A binder at this site on the Smr domain-containing protein from Bacillota had to deal with several kinds of chemistry at once: a strand bearing acidic side chains and exposed backbone groups, a histidine-glycine loop, and a helix that mixed charge with hydrophobic surface. Covering such a patch displaces water from polar groups, which then need new partners.

The target sequence was: MIEELDVHGLSVAEARSLIDKALKSLKKETCVLRIIHGYSHGDAIGKMVRSRYRKHPKIERVELSMNQGITDLIIRRIL

The starting binder, a nanobody (VHH), was: EVQLLESGGGLVQPGGSLRLSCAASGFTFSRHTMSWVRQAPGKGPEWVSAINVVSSRTDYADSVKGRFTISRDNSKNTLYLQMNSLRAEDTAVYYCAKVGPSGYRTPAYRGQGTLVTVSS

Predicted starting complex, target first:
Amino acid sequence: MIEELDVHGLSVAEARSLIDKALKSLKKETCVLRIIHGYSHGDAIGKMVRSRYRKHPKIERVELSMNQGITDLIIRRIL
Amino acid sequence: EVQLLESGGGLVQPGGSLRLSCAASGFTFSRHTMSWVRQAPGKGPEWVSAINVVSSRTDYADSVKGRFTISRDNSKNTLYLQMNSLRAEDTAVYYCAKVGPSGYRTPAYRGQGTLVTVSS
């Protein structure tokens, strides 16, 4: 199951806060948290996502999408 | 499934005001950037406005800036457009839209629309 979170037009700090909140409230069946951040006016949020969440305890890996405006956080399976 | 239901359109005199609403369901409204798009008779779609998930950034087309105000209430899954100082050229079907991943002006889904007619 994929959960989505759209962070277009947020500051980097706002996006980080919302992603952290989403990670705390993930449904147990969720395999991917998809971050929709856009690409047309810079990559500050995308860069933050790739650097901050790579080593997060709930994140198995960070995957780049064919669409540059999306970054997928692959959720570590506990079962 | 995504459902967007616009309401609040009608016939109004130039200089008048209307408030449009959009009820959203079938997705987590509070997690998505939302927009208004309009289509005048015989013309292509025109982007009007967008608002991010926490309402900290709003954007408007130059043709409506200063007259229209976009807002949202995430607790009610509702998007709004307050339209003031209406002009004949604002006559169009107004659509609520979920923004796509490439940018603010690229809608991914839109509703059925609500008609606004500005005429004396």

All structures and effects on binding described here were computed rather than measured. Numbering is sequential along each chain and follows no antibody scheme.

In the starting model, CDR1 lay along target Glu3 to His8, CDR2 reached over target Gly9 and Leu10 to the helix, and CDR3 met target His8, Tyr39, Asn67 and Ile70. Each mutant was made from and compared with the reference, the best design up to that point.

## Mutant 1: T33W+V53Y

Binder Thr33 hydrogen-bonded to target Asp6 and rested against His8, while binder Val53 touched target Asp6 and Leu10. With both replaced by aromatics, predicted affinity fell sharply. No reliable pose emerged, but the rings were probably too bulky to sit so near the strand.

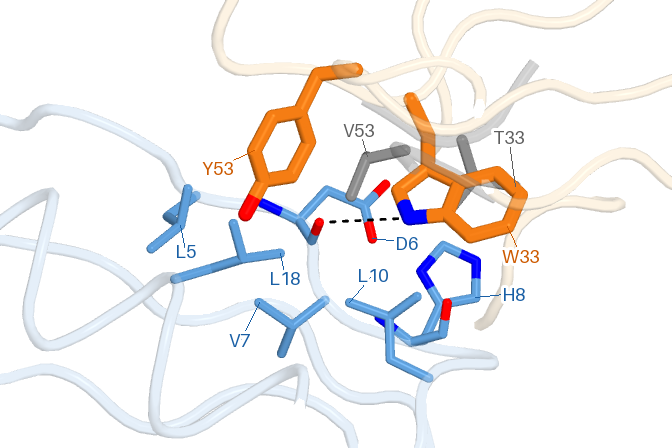
T33W+V53Y near target Asp6, His8 and Leu10, with old side chains gray, new ones orange and target residues blue. In every panel, a dashed line is a polar contact in that particular model; the discussion ignores those that don't recur across predictions.

## Mutant 2: T33K+N52I

Lysine replaced binder Thr33 beside target Asp6, and isoleucine replaced binder Asn52, which hydrogen-bonded to the target Gly9 backbone and touched Leu10. Predicted binding was greatly reduced. The geometry was uncertain; lysine may have been too long to exploit the nearby acid, and an isoleucine side chain cannot hydrogen-bond.

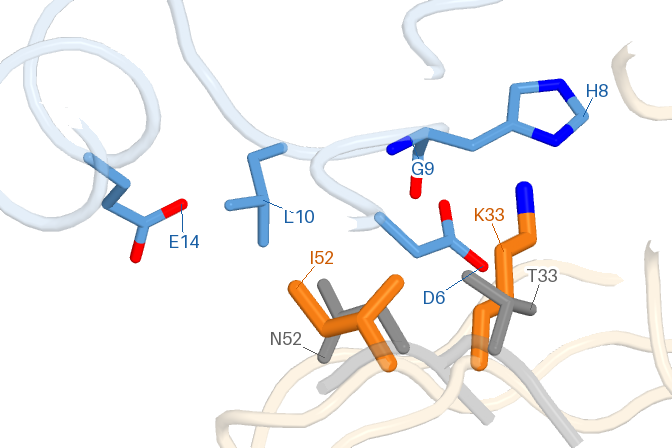
T33K+N52I beside target Asp6, Gly9 and Leu10.

## Mutant 3: G100T+P101F

In CDR3, Gly100 grazed target His8, while Pro101 made a backbone hydrogen bond to it and sat against target Asn67 and Ile70. This mutant was expected to be a much weaker binder. It could not be placed reliably. Glycine and proline strongly influence backbone shape, so two larger residues may have distorted the loop.

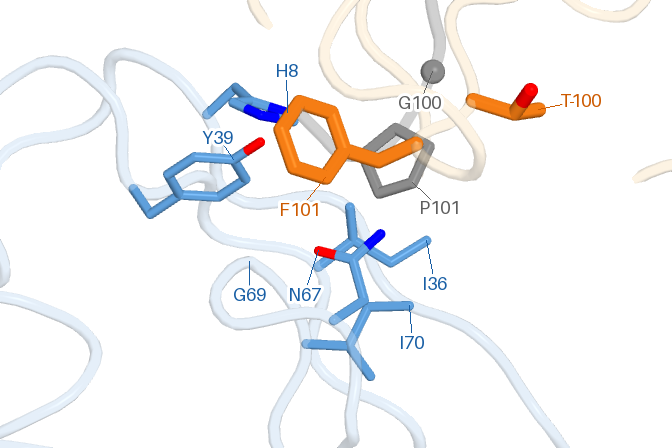
G100T+P101F laid onto the reference pose, near target His8, Asn67 and Ile70.

## Mutant 4: V54R+G100T

G100T, next to target His8, now accompanied an arginine in place of binder Val54, which touched Leu18 on the target helix. Predicted affinity was lower. The new contacts were unresolved, though a charge beside leucine or a branched residue in CDR3 could have been responsible.

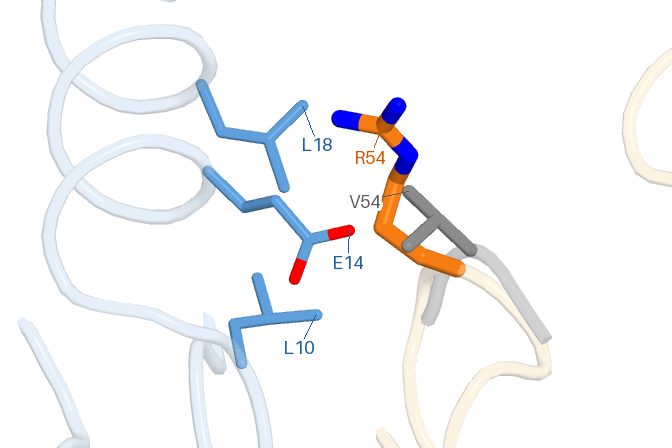
V54R near target Leu10, Glu14 and Leu18.

## Mutant 5: R31N+T33Q

Binder Arg31 formed a salt bridge with target Glu3, lay against Leu5 and paired backbones with Asp6, also the partner of binder Thr33. Putting amides at both positions was expected to hurt. There was no dependable pose, but asparagine could not have kept the salt bridge, and glutamine may have crowded the strand.

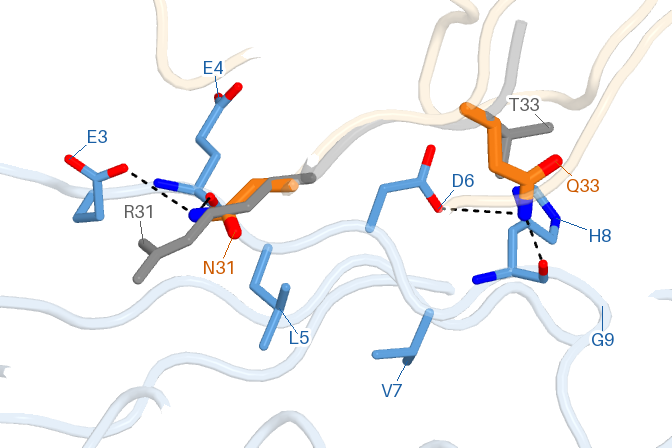
R31N+T33Q along target Glu3, Leu5 and Asp6.

## Mutant 6: R31K+N52I

Lysine took the place of binder Arg31 opposite target Glu3, and isoleucine that of binder Asn52 at target Gly9. Predicted binding was reduced, and the arrangement of the complex was unclear. Keeping the positive charge did not suffice, perhaps because arginine's shape, the asparagine hydrogen bond or both mattered.

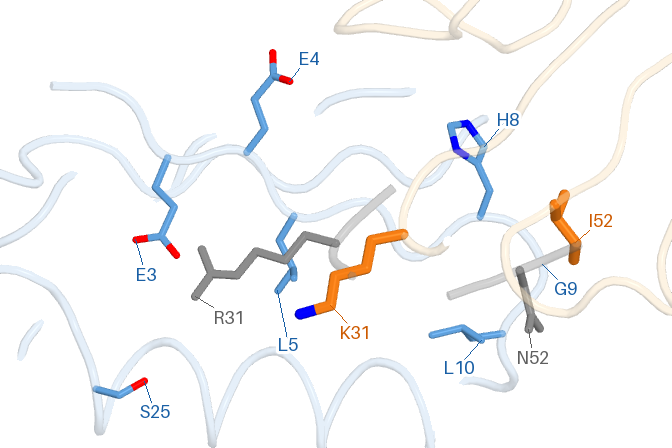
R31K+N52I with target Glu3, Leu5, Gly9 and Leu10.

## Mutant 7: G100A+Y104F

These replacements added a methyl group to binder Gly100, which skimmed target His8, and removed the hydroxyl from binder Tyr104, which leaned on the same histidine. Predicted affinity rose, and this mutant replaced the starting design as the reference.

Binder Phe104 now covered target Gly9 as well as His8, while binder Ala100 remained a marginal contact. Elsewhere, binder Pro101 reached target Ile36, and binder Ser102 gained a backbone-to-backbone hydrogen bond with target Tyr39. CDR3 seemed to have settled into a better fit, although neither replacement could be credited alone.

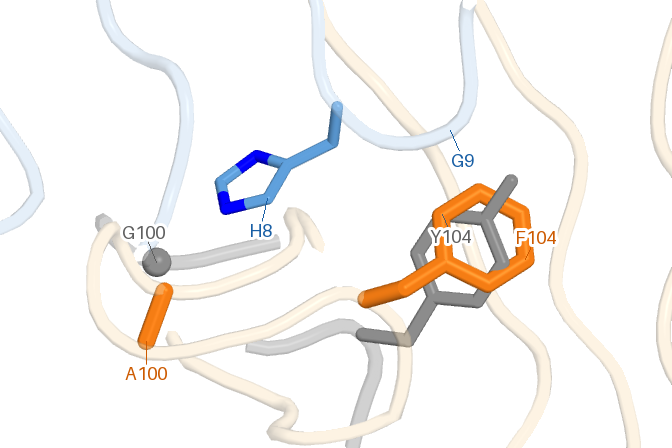
G100A+Y104F beside target His8 and Gly9.

## Mutant 8: V99P+S102D

Binder Val99 only brushed target Asp6 and His8, whereas binder Ser102 lay against target Tyr39 and bonded to its backbone. Predicted affinity was far lower than for the new reference. No convincing pose was found. Proline might have strained the loop, or aspartate's charge, held close to the backbone, might have lacked a partner.

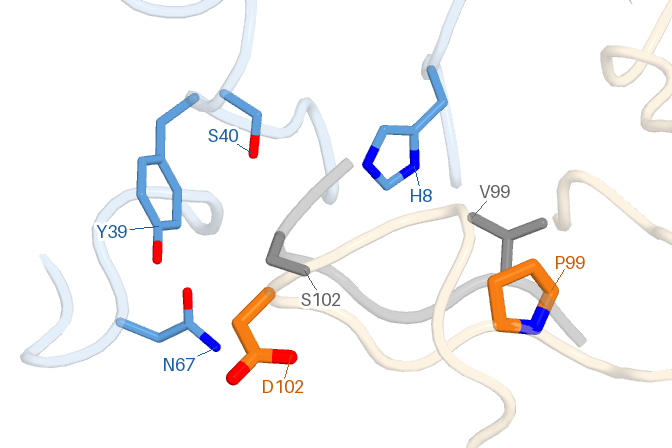
V99P+S102D laid onto the reference pose, near target His8, Tyr39 and Asn67.

## Mutant 9: V99L+F104L

Leucines replaced binder Val99, at the fringe of target Asp6 and His8, and binder Phe104, which covered target His8 and Gly9. The pair was expected to hurt badly. The contacts could not be established, but both positions stayed hydrophobic, suggesting a problem of shape such as the loss of a flat ring against the histidine.

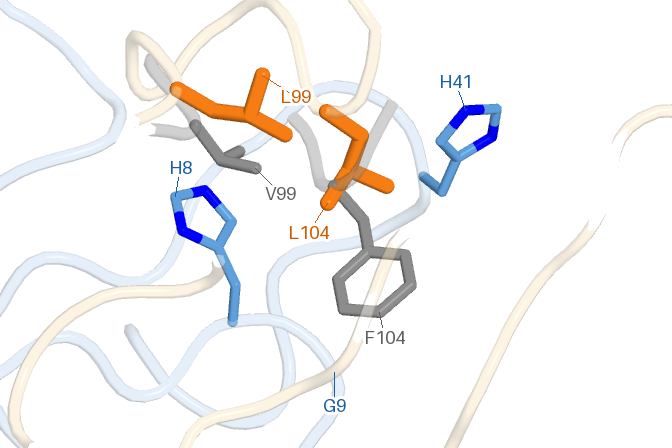
V99L+F104L superimposed on the reference pose, with target His8, Gly9 and His41.

## Mutant 10: V54L+S102E

In the reference, binder Val54 made only glancing contact with target Leu10, Glu14 and Leu18, and binder Ser102 was paired with target Tyr39. With both side chains lengthened, predicted binding was greatly improved, and the two replacements were carried forward.

Binder Leu54 nestled against all three target residues that valine had skimmed. Binder Glu102 kept the backbone bond and packing with target Tyr39, while binder Val53 lost its contact with target Asp6. Better filling beside the helix was a plausible cause, but the glutamate may also have contributed.

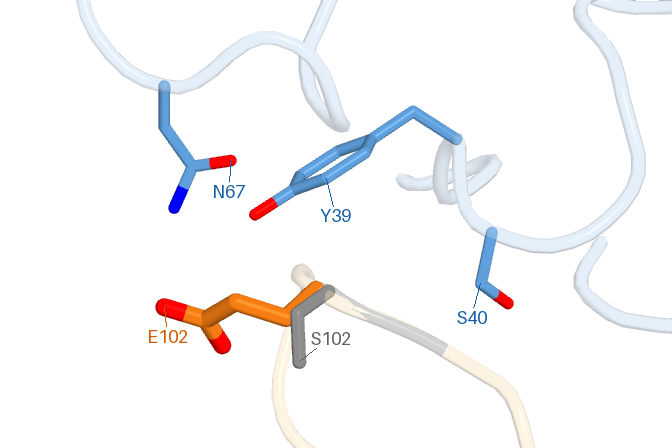
S102E near target Tyr39, Ser40 and Asn67.

## Mutant 11: V53H+L54N

Binder Val53 and Leu54 both touched target Leu10, with the latter extending to target Glu14 and Leu18. Predicted affinity fell steeply when both became polar. No trustworthy pose resulted; presumably histidine and asparagine were poor partners for the target's leucines.

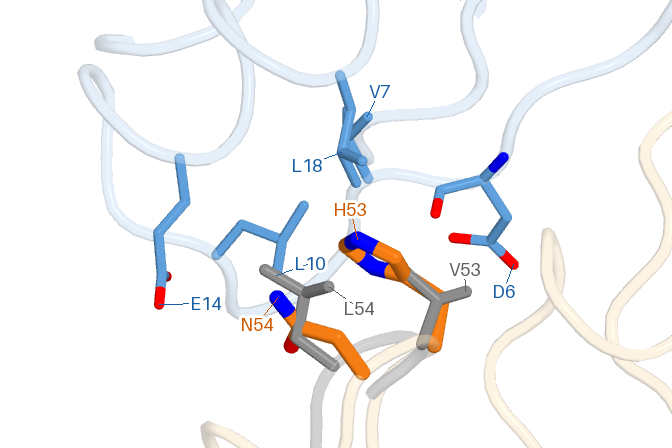
V53H+L54N laid onto the reference pose, by target Leu10, Glu14 and Leu18.

## Mutant 12: T33I+N52G

This pair replaced binder Thr33, hydrogen-bonded to target Asp6, and binder Asn52, bonded to target Gly9 and resting against it and Leu10. A far weaker binder was expected. Its placement was uncertain, but isoleucine added bulk beside an acid and glycine removed the amide entirely, either of which could have been costly.

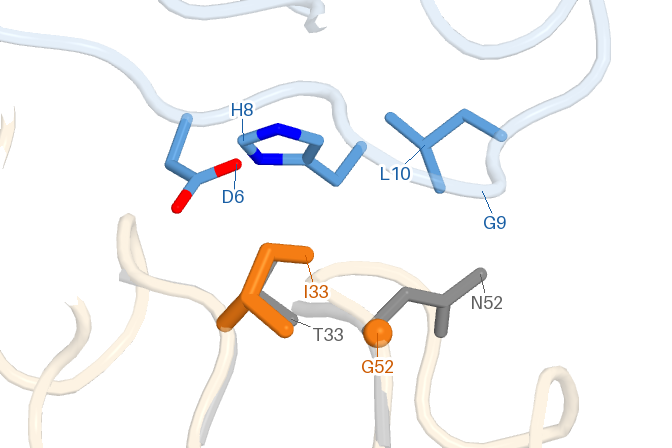
T33I+N52G superimposed on the reference pose, with target Asp6, Gly9 and Leu10.

## Mutant 13: T33I+V99T

The same replacement beside target Asp6 was combined with threonine for binder Val99, which by now sat against target His8. Predicted binding was strongly reduced, with no clear pose. The recurrence of T33I cast suspicion on isoleucine, although it was never tested alone.

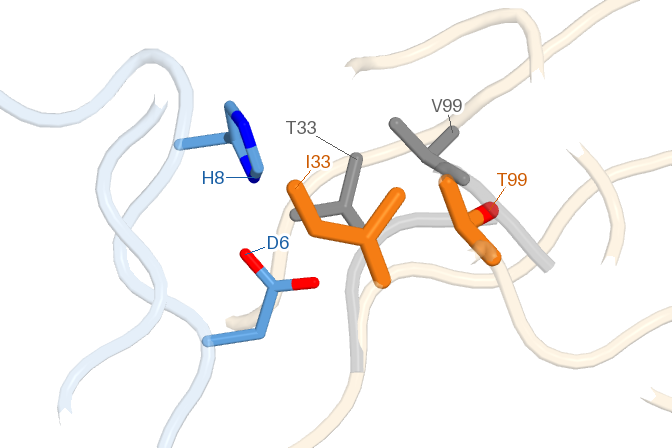
T33I+V99T beside target Asp6 and His8.

## Mutant 14: V53R+A100S

Binder Val53 rested on target Leu10, and binder Ala100 lay just within reach of target His8. Arginine and serine there gave a much lower predicted affinity. The contacts were undetermined. Like tyrosine and histidine earlier, arginine may have been too large and polar for binder position 53.

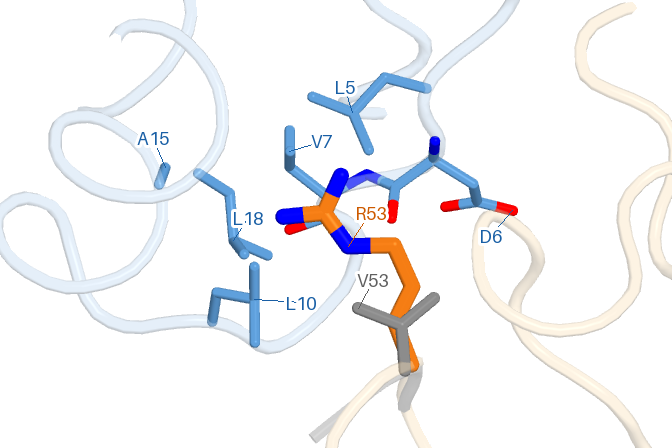
V53R laid onto the reference pose, near target Asp6, Leu10 and Leu18.

## Mutant 15: T33A+R57F

Alanine replaced binder Thr33, which engaged target Asp6 through both backbone and side chain and touched His8. Phenylalanine replaced binder Arg57, which lay over target Gly9. The combination was expected to help, and it became the reference.

Binder Ala33 retained only the backbone bond to target Asp6, and binder Phe57 still covered target Gly9. Binder His32 gained a hydrogen bond to target Glu4 and contact with Asp6, and binder Glu102 bonded to target Asn67. The threonine hydroxyl was thus dispensable in this pairing. A smaller residue may have let CDR1 settle against the strand, or the ring may have suited the flat surface at glycine.

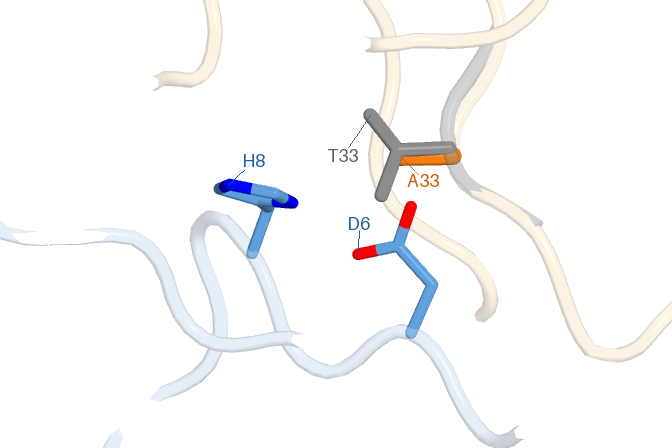
T33A beside target Asp6 and His8.

## Mutant 16: H32W+F104N

Binder His32 bonded to target Glu4 and touched Asp6, while binder Phe104 lay across target His8 and Gly9. Predicted affinity fell a long way on replacing them. The complex could not be modelled with confidence; tryptophan may have crowded the strand, and asparagine offered no aromatic face.

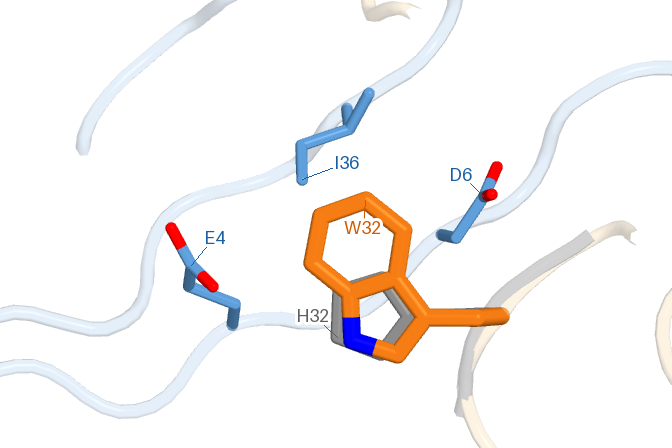
H32W near target Glu4, Asp6 and Ile36.

## Mutant 17: V99P+F104Y

Proline replaced binder Val99, against target His8, and tyrosine returned in place of binder Phe104, over target His8 and Gly9. Predicted binding was essentially unchanged, so the reference was kept.

Binder Pro99 made no persistent contact, binder Tyr104 touched only target His8, and binder Glu102 lost its bond to target Asn67. These losses did not explain the neutral result. The tolerance of proline pointed toward S102D as the trouble in mutant 8, though the backgrounds differed.

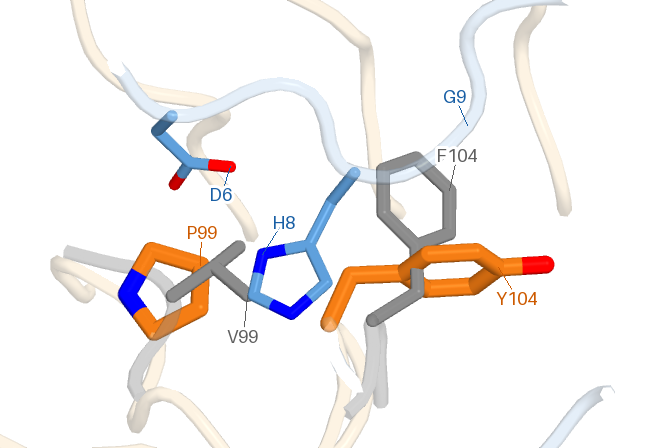
V99P+F104Y with target Asp6, His8 and Gly9.

## What the target wanted

The best design was mutant 15, carrying T33A+V54L+R57F+G100A+S102E+Y104F, and its predicted affinity was far higher than that of the start. Its sequence was: EVQLLESGGGLVQPGGSLRLSCAASGFTFSRHAMSWVRQAPGKGPEWVSAINVLSSFTDYADSVKGRFTISRDNSKNTLYLQMNSLRAEDTAVYYCAKVAPEGFRTPAYRGQGTLVTVSS

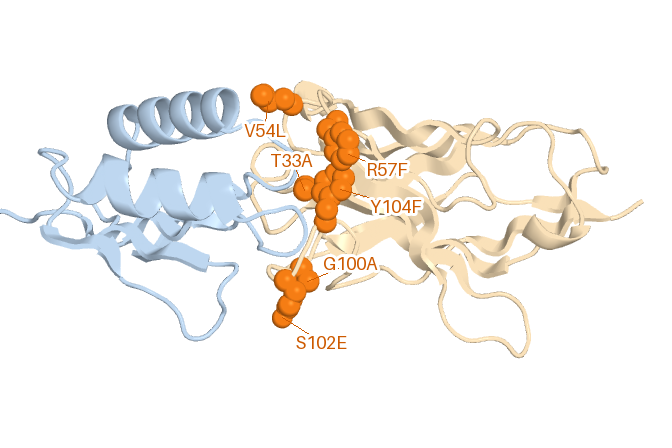
The final complex, with the target pale blue, the binder pale orange and side chains that differ from the start as orange spheres.

In this confidently modelled interface, hydrogen bonds involving backbone tied binder Arg31 and Ala33 to target Asp6, binder Asn52 to target Gly9, and binder Pro101 to target His8. Around them, binder Arg31, His32, Ser56 and Glu102 supplied polar partners for target Glu3, Glu4, Glu14 and Asn67, respectively.

Because replacements came in pairs, the preferences at single positions remained inferences. On the binder, the predictions favored keeping Arg31, His32, Asn52 and Pro101, with small residues at 33 and 100 and glutamate at 102. They also favored valine at 53 and leucine at 54 against the target's leucines, and aromatic rings at 57 and 104 over its histidine-glycine loop. They argued against bulk at binder position 33, large polar or charged groups at 53, polar residues at 54, and giving up the amide at 52 or the ring at 104.